Engineer: Which surface of the target does this nanobody cover? The target is an arylsulfatase from Pseudomonadota.

Target sequence: MNTPRIFLIHATPLSISPINTAFDRHWPQAELVNLLEDSLPRDLKAAGQLTPAIIQRFLDLTRYAVSAGADAILFTCSAFGEAIDACKREVSIPLLKPNEAMIEAALAQGSRIGLLATFEPTLASMRAEFIAAAERQGQALDLQLQLAEDGMQILAQGDGPEHDRRVAQAADALGPAEVICLAQFSMARASEWVRQVSGLPVLTTPDSAVLKLRGLLDQAG

Starting nanobody: QVQLVESGGGMVQPGGSLRLSCAASGFTFGDYQDSWVRRAPGKGPEWVSTINDSSTYISYADSVKGRFTISRDNAKNTLYLQMNSLKPEDTALYYCARFESLGDDDPEPHWGQGTQVTVSS

Modelled complex:
Amino acid sequence: MNTPRIFLIHATPLSISPINTAFDRHWPQAELVNLLEDSLPRDLKAAGQLTPAIIQRFLDLTRYAVSAGADAILFTCSAFGEAIDACKREVSIPLLKPNEAMIEAALAQGSRIGLLATFEPTLASMRAEFIAAAERQGQALDLQLQLAEDGMQILAQGDGPEHDRRVAQAADALGPAEVICLAQFSMARASEWVRQVSGLPVLTTPDSAVLKLRGLLDQAG
Amino acid sequence: QVQLVESGGGMVQPGGSLRLSCAASGFTFGDYQDSWVRRAPGKGPEWVSTINDSSTYISYADSVKGRFTISRDNAKNTLYLQMNSLKPEDTALYYCARFESLGDDDPEPHWGQGTQVTVSS
């Protein structure tokens, strides 16, 4: 009986701990391989766009992971979506973008979705991902965006309880919704409070990715 | 990688004003937010104010609302903090920080070296 080997391909070290923590919580049996290529963001910016050469580097990393025995691959940086799409077309094992599992799970819950963030720029980028996913699935989408104002900074200065209060406040500001999504990995700490005040299912990016991968490999096995 | 350099600190009497500057150089990946963070003697970091790259999102800590104004000049790649009605409690080392992330991951701060503000009678 083989231990599943999961390759986690990062463009920044910031992603490593949050996704490893989600695996500890939901799938401790998986063997994790963290592969970091931290020149990718610099090279993307220097090029000014996603080039065929950068896409090829993603394909090379994917081929390396497969040759090293990966049973599944998770990319943890969404800025490279087109490159990841190219990688998906090349392999038969599960290969996920960072946000797709959460977005898919949210759309399966209903059309009225609340997206909460603590980092303002994330709202626009995730809205675009939700819209694209809903269009591909032919689903209706009523997406509400709320910023937990200053939540990221409050957490960075060590005030976890106040961070959680701000996230819960953002949840309270939502109109009718069927599911709540937490955009930042660090917001997961507020999940239980948000569930309690809203009475709704609460999804997170890293937890959703791990659960999706586990489900895919259990069904295939 | 971005480099941030603060200036404009100094000594001032209570009720006075100072304007801090943070000059950014180098490159920034993606969208970002800039913040002022201060550290008073013997205390941990206290977040002061945030502004995004287009100045469409601005926020302040309760302790400085109405007295401090954050702004930016993108042509000069410079962040500002106008501090009015200064109090002894505002005495601190003031840092600027640039927060950016790659999509859905938590943003990583890039810090300046800090500029000292001292408010005493």

Analyst: It covers a patch of helices and loops. CDR1 lies by target K45 and P121, CDR2 meets the acidic E120 and D150, and CDR3 reaches L14, F119 and M152. Numbering runs sequentially along each chain, without an antibody scheme. All structures and binding outcomes here are computed rather than measured.

Engineer: Does D105W in CDR3 undermine what the starting design does well?

Analyst: No, predicted binding improves, and this variant becomes the current lead. The aspartate hydrogen-bonds to target S15, whereas tryptophan spreads across I19, T76, P98, F185, T205 and P206. Its large ring probably suits this mostly nonpolar surface better than a small charged group.

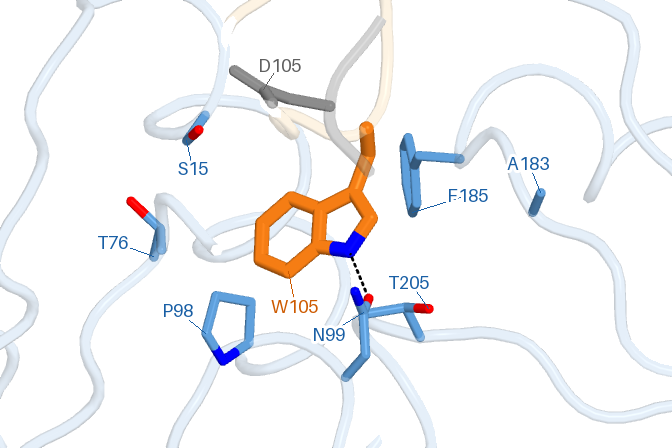
D105W near target S15, P98 and F185, with the old side chain gray, the new one orange and target residues blue. These views use one predicted model apiece and draw its polar contacts as dashes; the discussion ignores those that don't recur across predictions.

Engineer: How would D31E+Q33Y in CDR1 change the interaction?

Analyst: It would weaken it greatly, by prediction. Both positions still touch target P121, and the tyrosine hydrogen-bonds to E120, but binder N52 and Y57 lose their contacts with E120. The ring may displace its neighbors, though neither mutation is tested alone.

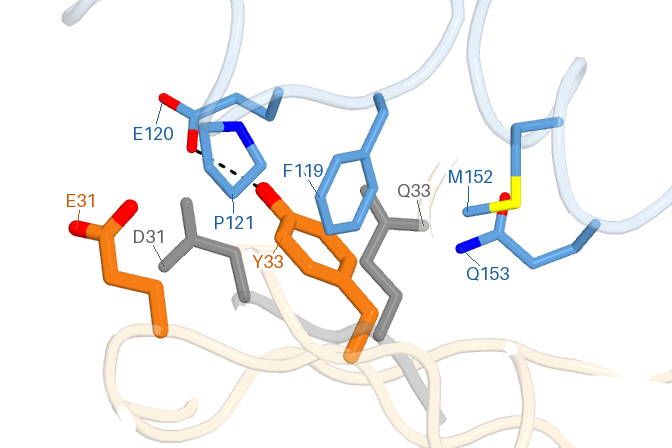
D31E+Q33Y beside target F119, E120 and P121.

Engineer: Which direction does binding move with L102G+D104S in CDR3?

Analyst: Upward in the prediction, so both join the current lead. Glycine gives up leucine's contact with target P41 and only grazes C77 and A79. Serine rests against target L14 and S15, where aspartate hydrogen-bonds to T12 and S15. Binder F29 gains target L44, A79 and F80, perhaps because it has more room, but the credit belongs to the pair.

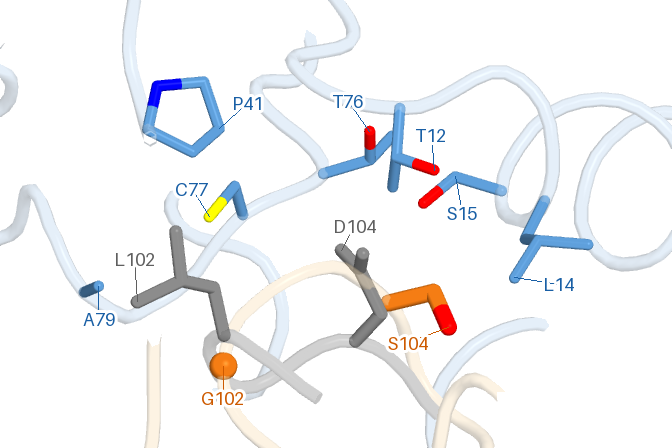
L102G+D104S with target L14, S15, P41 and A79.

Engineer: Does T50H in CDR2 make a better or a worse binder?

Analyst: A far worse one, as modelled. Threonine just brushes target D150 and Q153. Histidine presses against Q153, while hydrogen bonds from binder Q33 to Q153 and binder N52 to target E120 disappear. The added bulk probably disturbs this polar network.

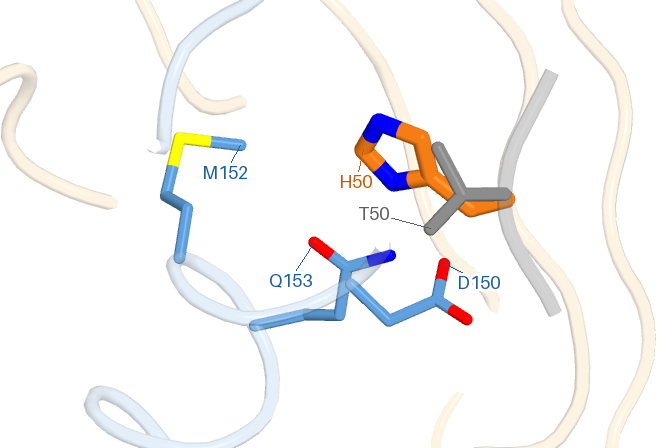
T50H near target D150, M152 and Q153.

Engineer: True or false: with N52R+Y57T in CDR2, the nanobody no longer binds as well as the current lead.

Analyst: True, it is predicted to bind much less well. Arginine replaces asparagine's hydrogen bond to target E120 with a salt bridge, but threonine loses tyrosine's contact with L147 and hydrogen bond to D150, and scarcely reaches E120. The new charge pair does not rescue the variant, and either mutation could be responsible.

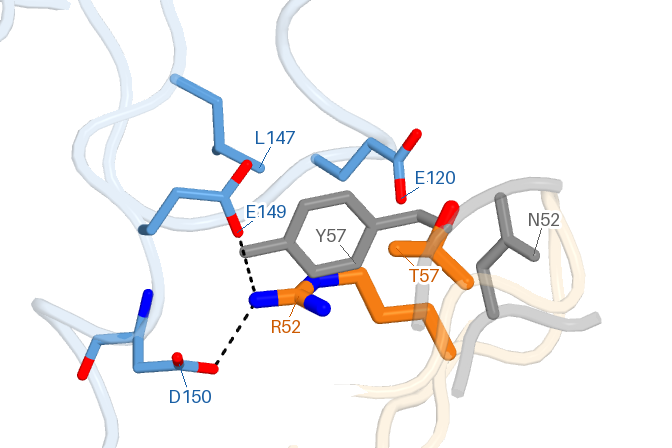
N52R+Y57T with target E120, L147 and D150.

Engineer: Does Q33E undermine the current lead?

Analyst: Yes, severely, according to the prediction. Glutamine lies against target F119 and P121 and hydrogen-bonds to Q153. The variant cannot be placed reliably, so its contacts are unknown and repulsion from target E120 is only a possibility.

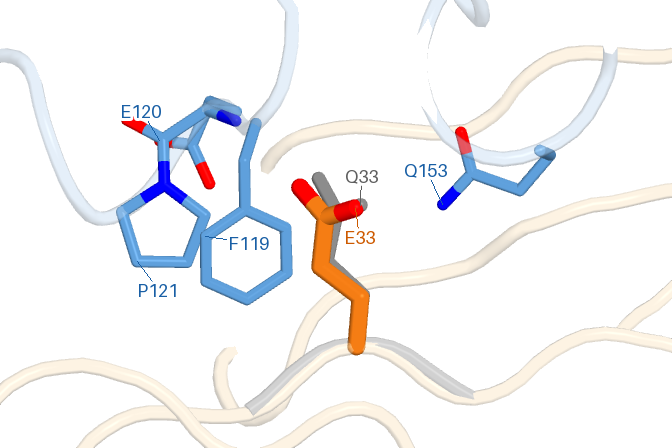
Q33E laid onto the earlier design's pose, near target F119, E120 and Q153.

Engineer: What would Y57H+F99I do to the interaction?

Analyst: It would sharply weaken predicted binding. In the current lead, binder Y57 meets target E120, L147 and D150, while F99 in CDR3 covers target F119, M152 and A156. Shrinking both side chains may cost that coverage, but there is no dependable pose to show it or separate their effects.

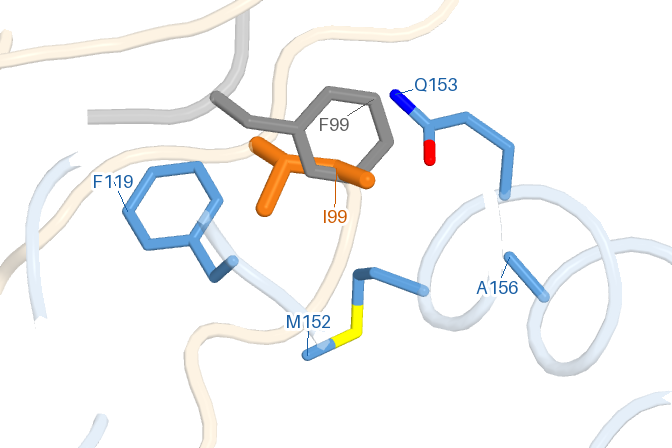
F99I among target F119, M152 and A156.

Engineer: Which way does binding go with P107M in CDR3?

Analyst: Steeply downward, as computed. Proline sits against target F119 and M152, and the methionine variant has no trustworthy placement. Proline's ring restricts the backbone, so it may help shape the loop.

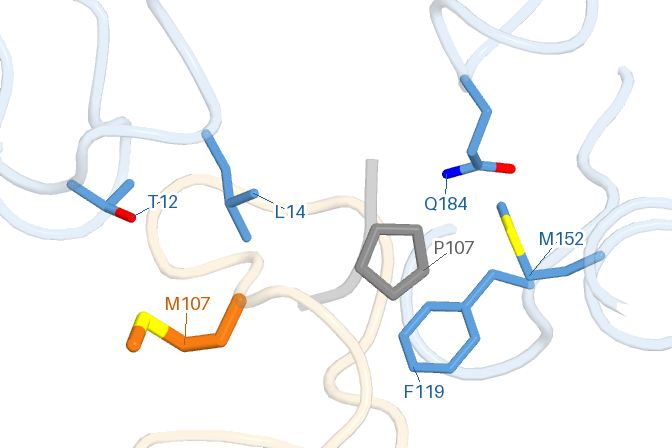
P107M laid onto the earlier design's pose, with target L14, F119 and M152.

Engineer: Is the binder better or worse with P107F?

Analyst: Much worse, by prediction. Phenylalanine loses proline's contact with target F119 and only skims L14 and M152. Binder S104 and W105 also lose contacts, with target S15 and P98 respectively. Both replacements are hydrophobic, which suggests that proline's shape is what matters.

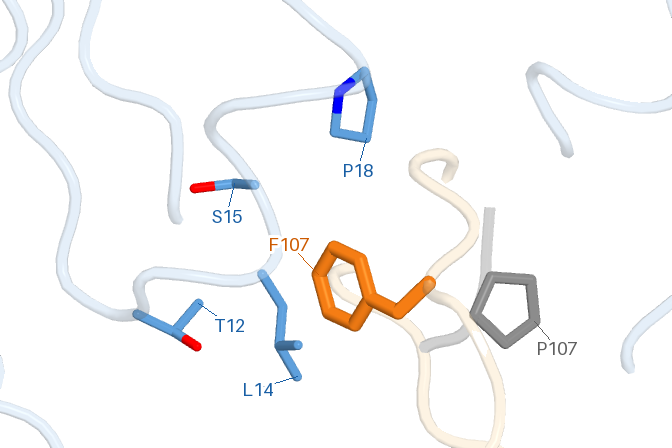
P107F near target L14, S15 and P18, with the old binder laid onto the new pose.

Engineer: True or false: S104Y falls short of the current lead.

Analyst: True, its expected binding is weaker. Tyrosine keeps target L14 but trades S15 for T12, and binder F29 loses target L44 and A79. A small residue seems easier to accommodate here.

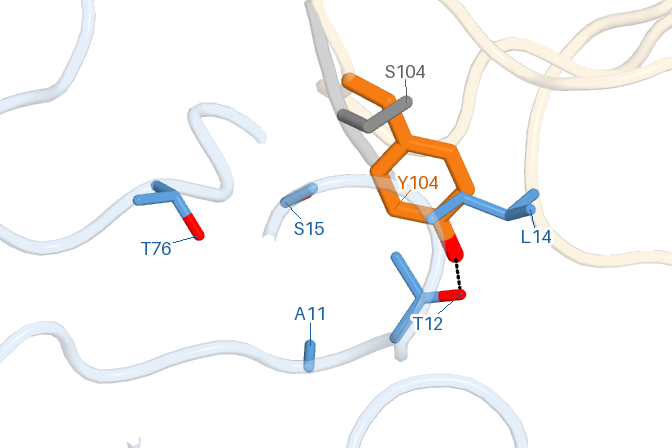
S104Y beside target T12, L14 and S15.

Engineer: Does P109I in CDR3 undercut what the current lead does well?

Analyst: No, it builds on it in the prediction, and the mutation is kept. Proline lightly touches target L14, and isoleucine has equally little contact with A156. The contacts do not explain the gain.

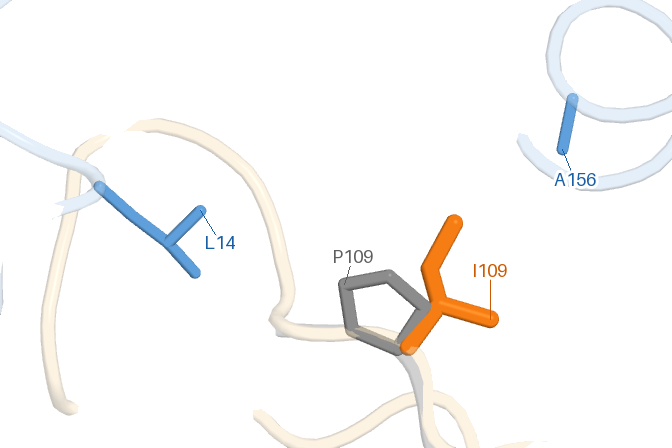
P109I with target L14 and A156.

Engineer: How would Q33E change the interaction now that P109I is in place?

Analyst: It would weaken it, as modelled. Glutamate keeps glutamine's contacts with target F119, P121 and Q153 and adds a hydrogen bond to the backbone of E120. However, it also brings a negative charge close to that acidic side chain, which probably outweighs the extra bond.

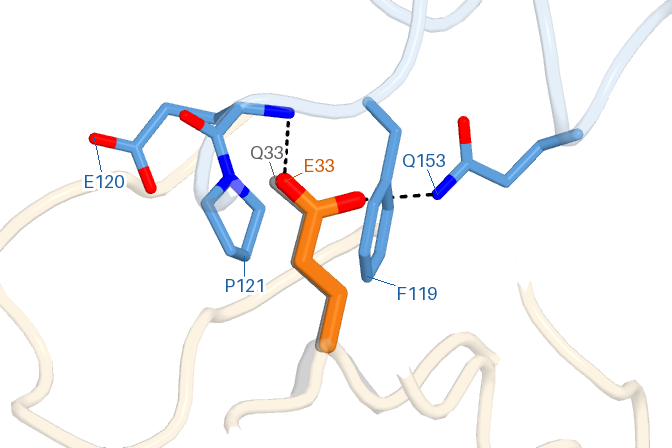
Q33E beside target F119, E120, P121 and Q153.

Engineer: Where does binding move with S101N+W105D in CDR3?

Analyst: Downward, by prediction. Serine lies against target F119, which asparagine hardly reaches. Aspartate leaves tryptophan's site around target I19, P98 and P206, hydrogen-bonds to S78, N99 and T122, and ends up near the like-charged E129. This pair alone cannot apportion the loss.

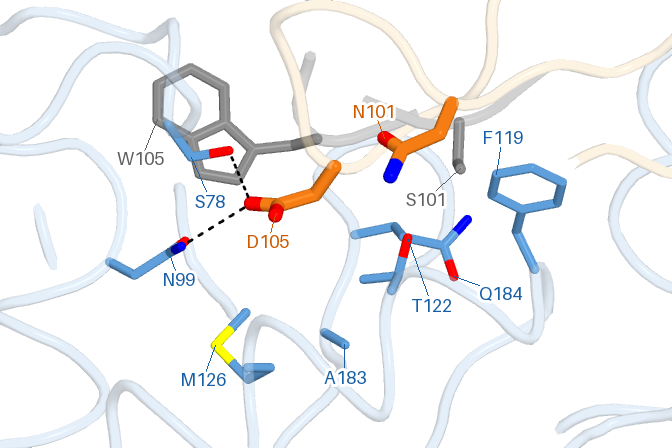
S101N+W105D near target N99, F119 and T122, with the old binder laid onto the new pose.

Engineer: Does W105D by itself give a better or a worse binder?

Analyst: A far worse one in the prediction. Aspartate makes the same polar contacts, again near target E129, and binder F27 loses target P41 and R42. A new salt bridge from binder E100 to target K45 does not make up for it. Lost nonpolar burial and charge repulsion are likely causes, and S101N may soften the damage in the previous variant.

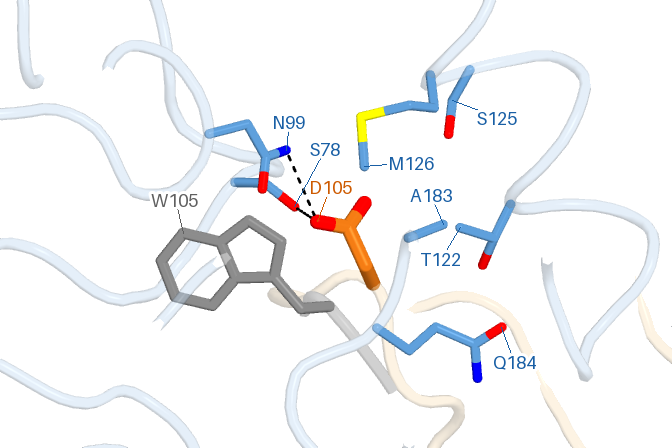
W105D near target S78, N99 and T122, with the old binder laid onto the new pose.

Engineer: True or false: F27Y in CDR1 binds less well than the current lead.

Analyst: True, computed binding is weaker. Phenylalanine contacts target P41, R42 and K45, while tyrosine keeps only K45. Binder W105 also loses its hydrogen bond to target T205. Accommodating the hydroxyl may shift the binder.

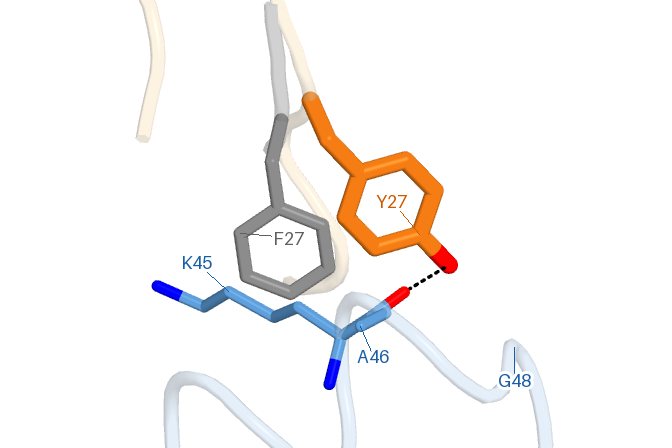
F27Y near target K45, A46 and G48, with the old binder laid onto the new pose.

Engineer: Which design comes out best overall?

Analyst: The one carrying L102G+D104S+D105W+P109I. It is predicted to bind far better than the start, with a confidently modelled interface.

Final sequence: QVQLVESGGGMVQPGGSLRLSCAASGFTFGDYQDSWVRRAPGKGPEWVSTINDSSTYISYADSVKGRFTISRDNAKNTLYLQMNSLKPEDTALYYCARFESGGSWDPEIHWGQGTQVTVSS

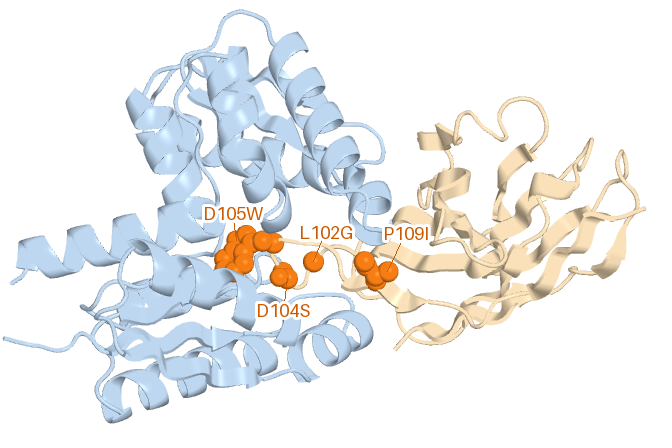
The final complex, with the target pale blue, the binder pale orange and side chains that differ from the start as orange spheres.

Engineer: What does this target want from a binder?

Analyst: The predictions favor tryptophan at binder position 105, covering the surface around target I19, P98 and P206. Nearby they favor small residues, G102 and S104 together, plus proline at 107 against target F119 and M152. Isoleucine at 109 helps for reasons that remain unclear.

Binder F27 and F29 supply aromatic contact around target P41, as F99 does at target M152. Neutral polar side chains serve the acidic stretch, with binder Q33, N52 and Y57 hydrogen-bonding to target Q153, E120 and D150 respectively. Binder D106 bonds to target S186, though it and F29 are never varied, and N52, Y57 and F99 change only in pairs.

The predictions argue against negative charge at 33 or 105, bulky rings at 50 or 104, a hydroxyl on F27, and larger hydrophobic residues in place of P107.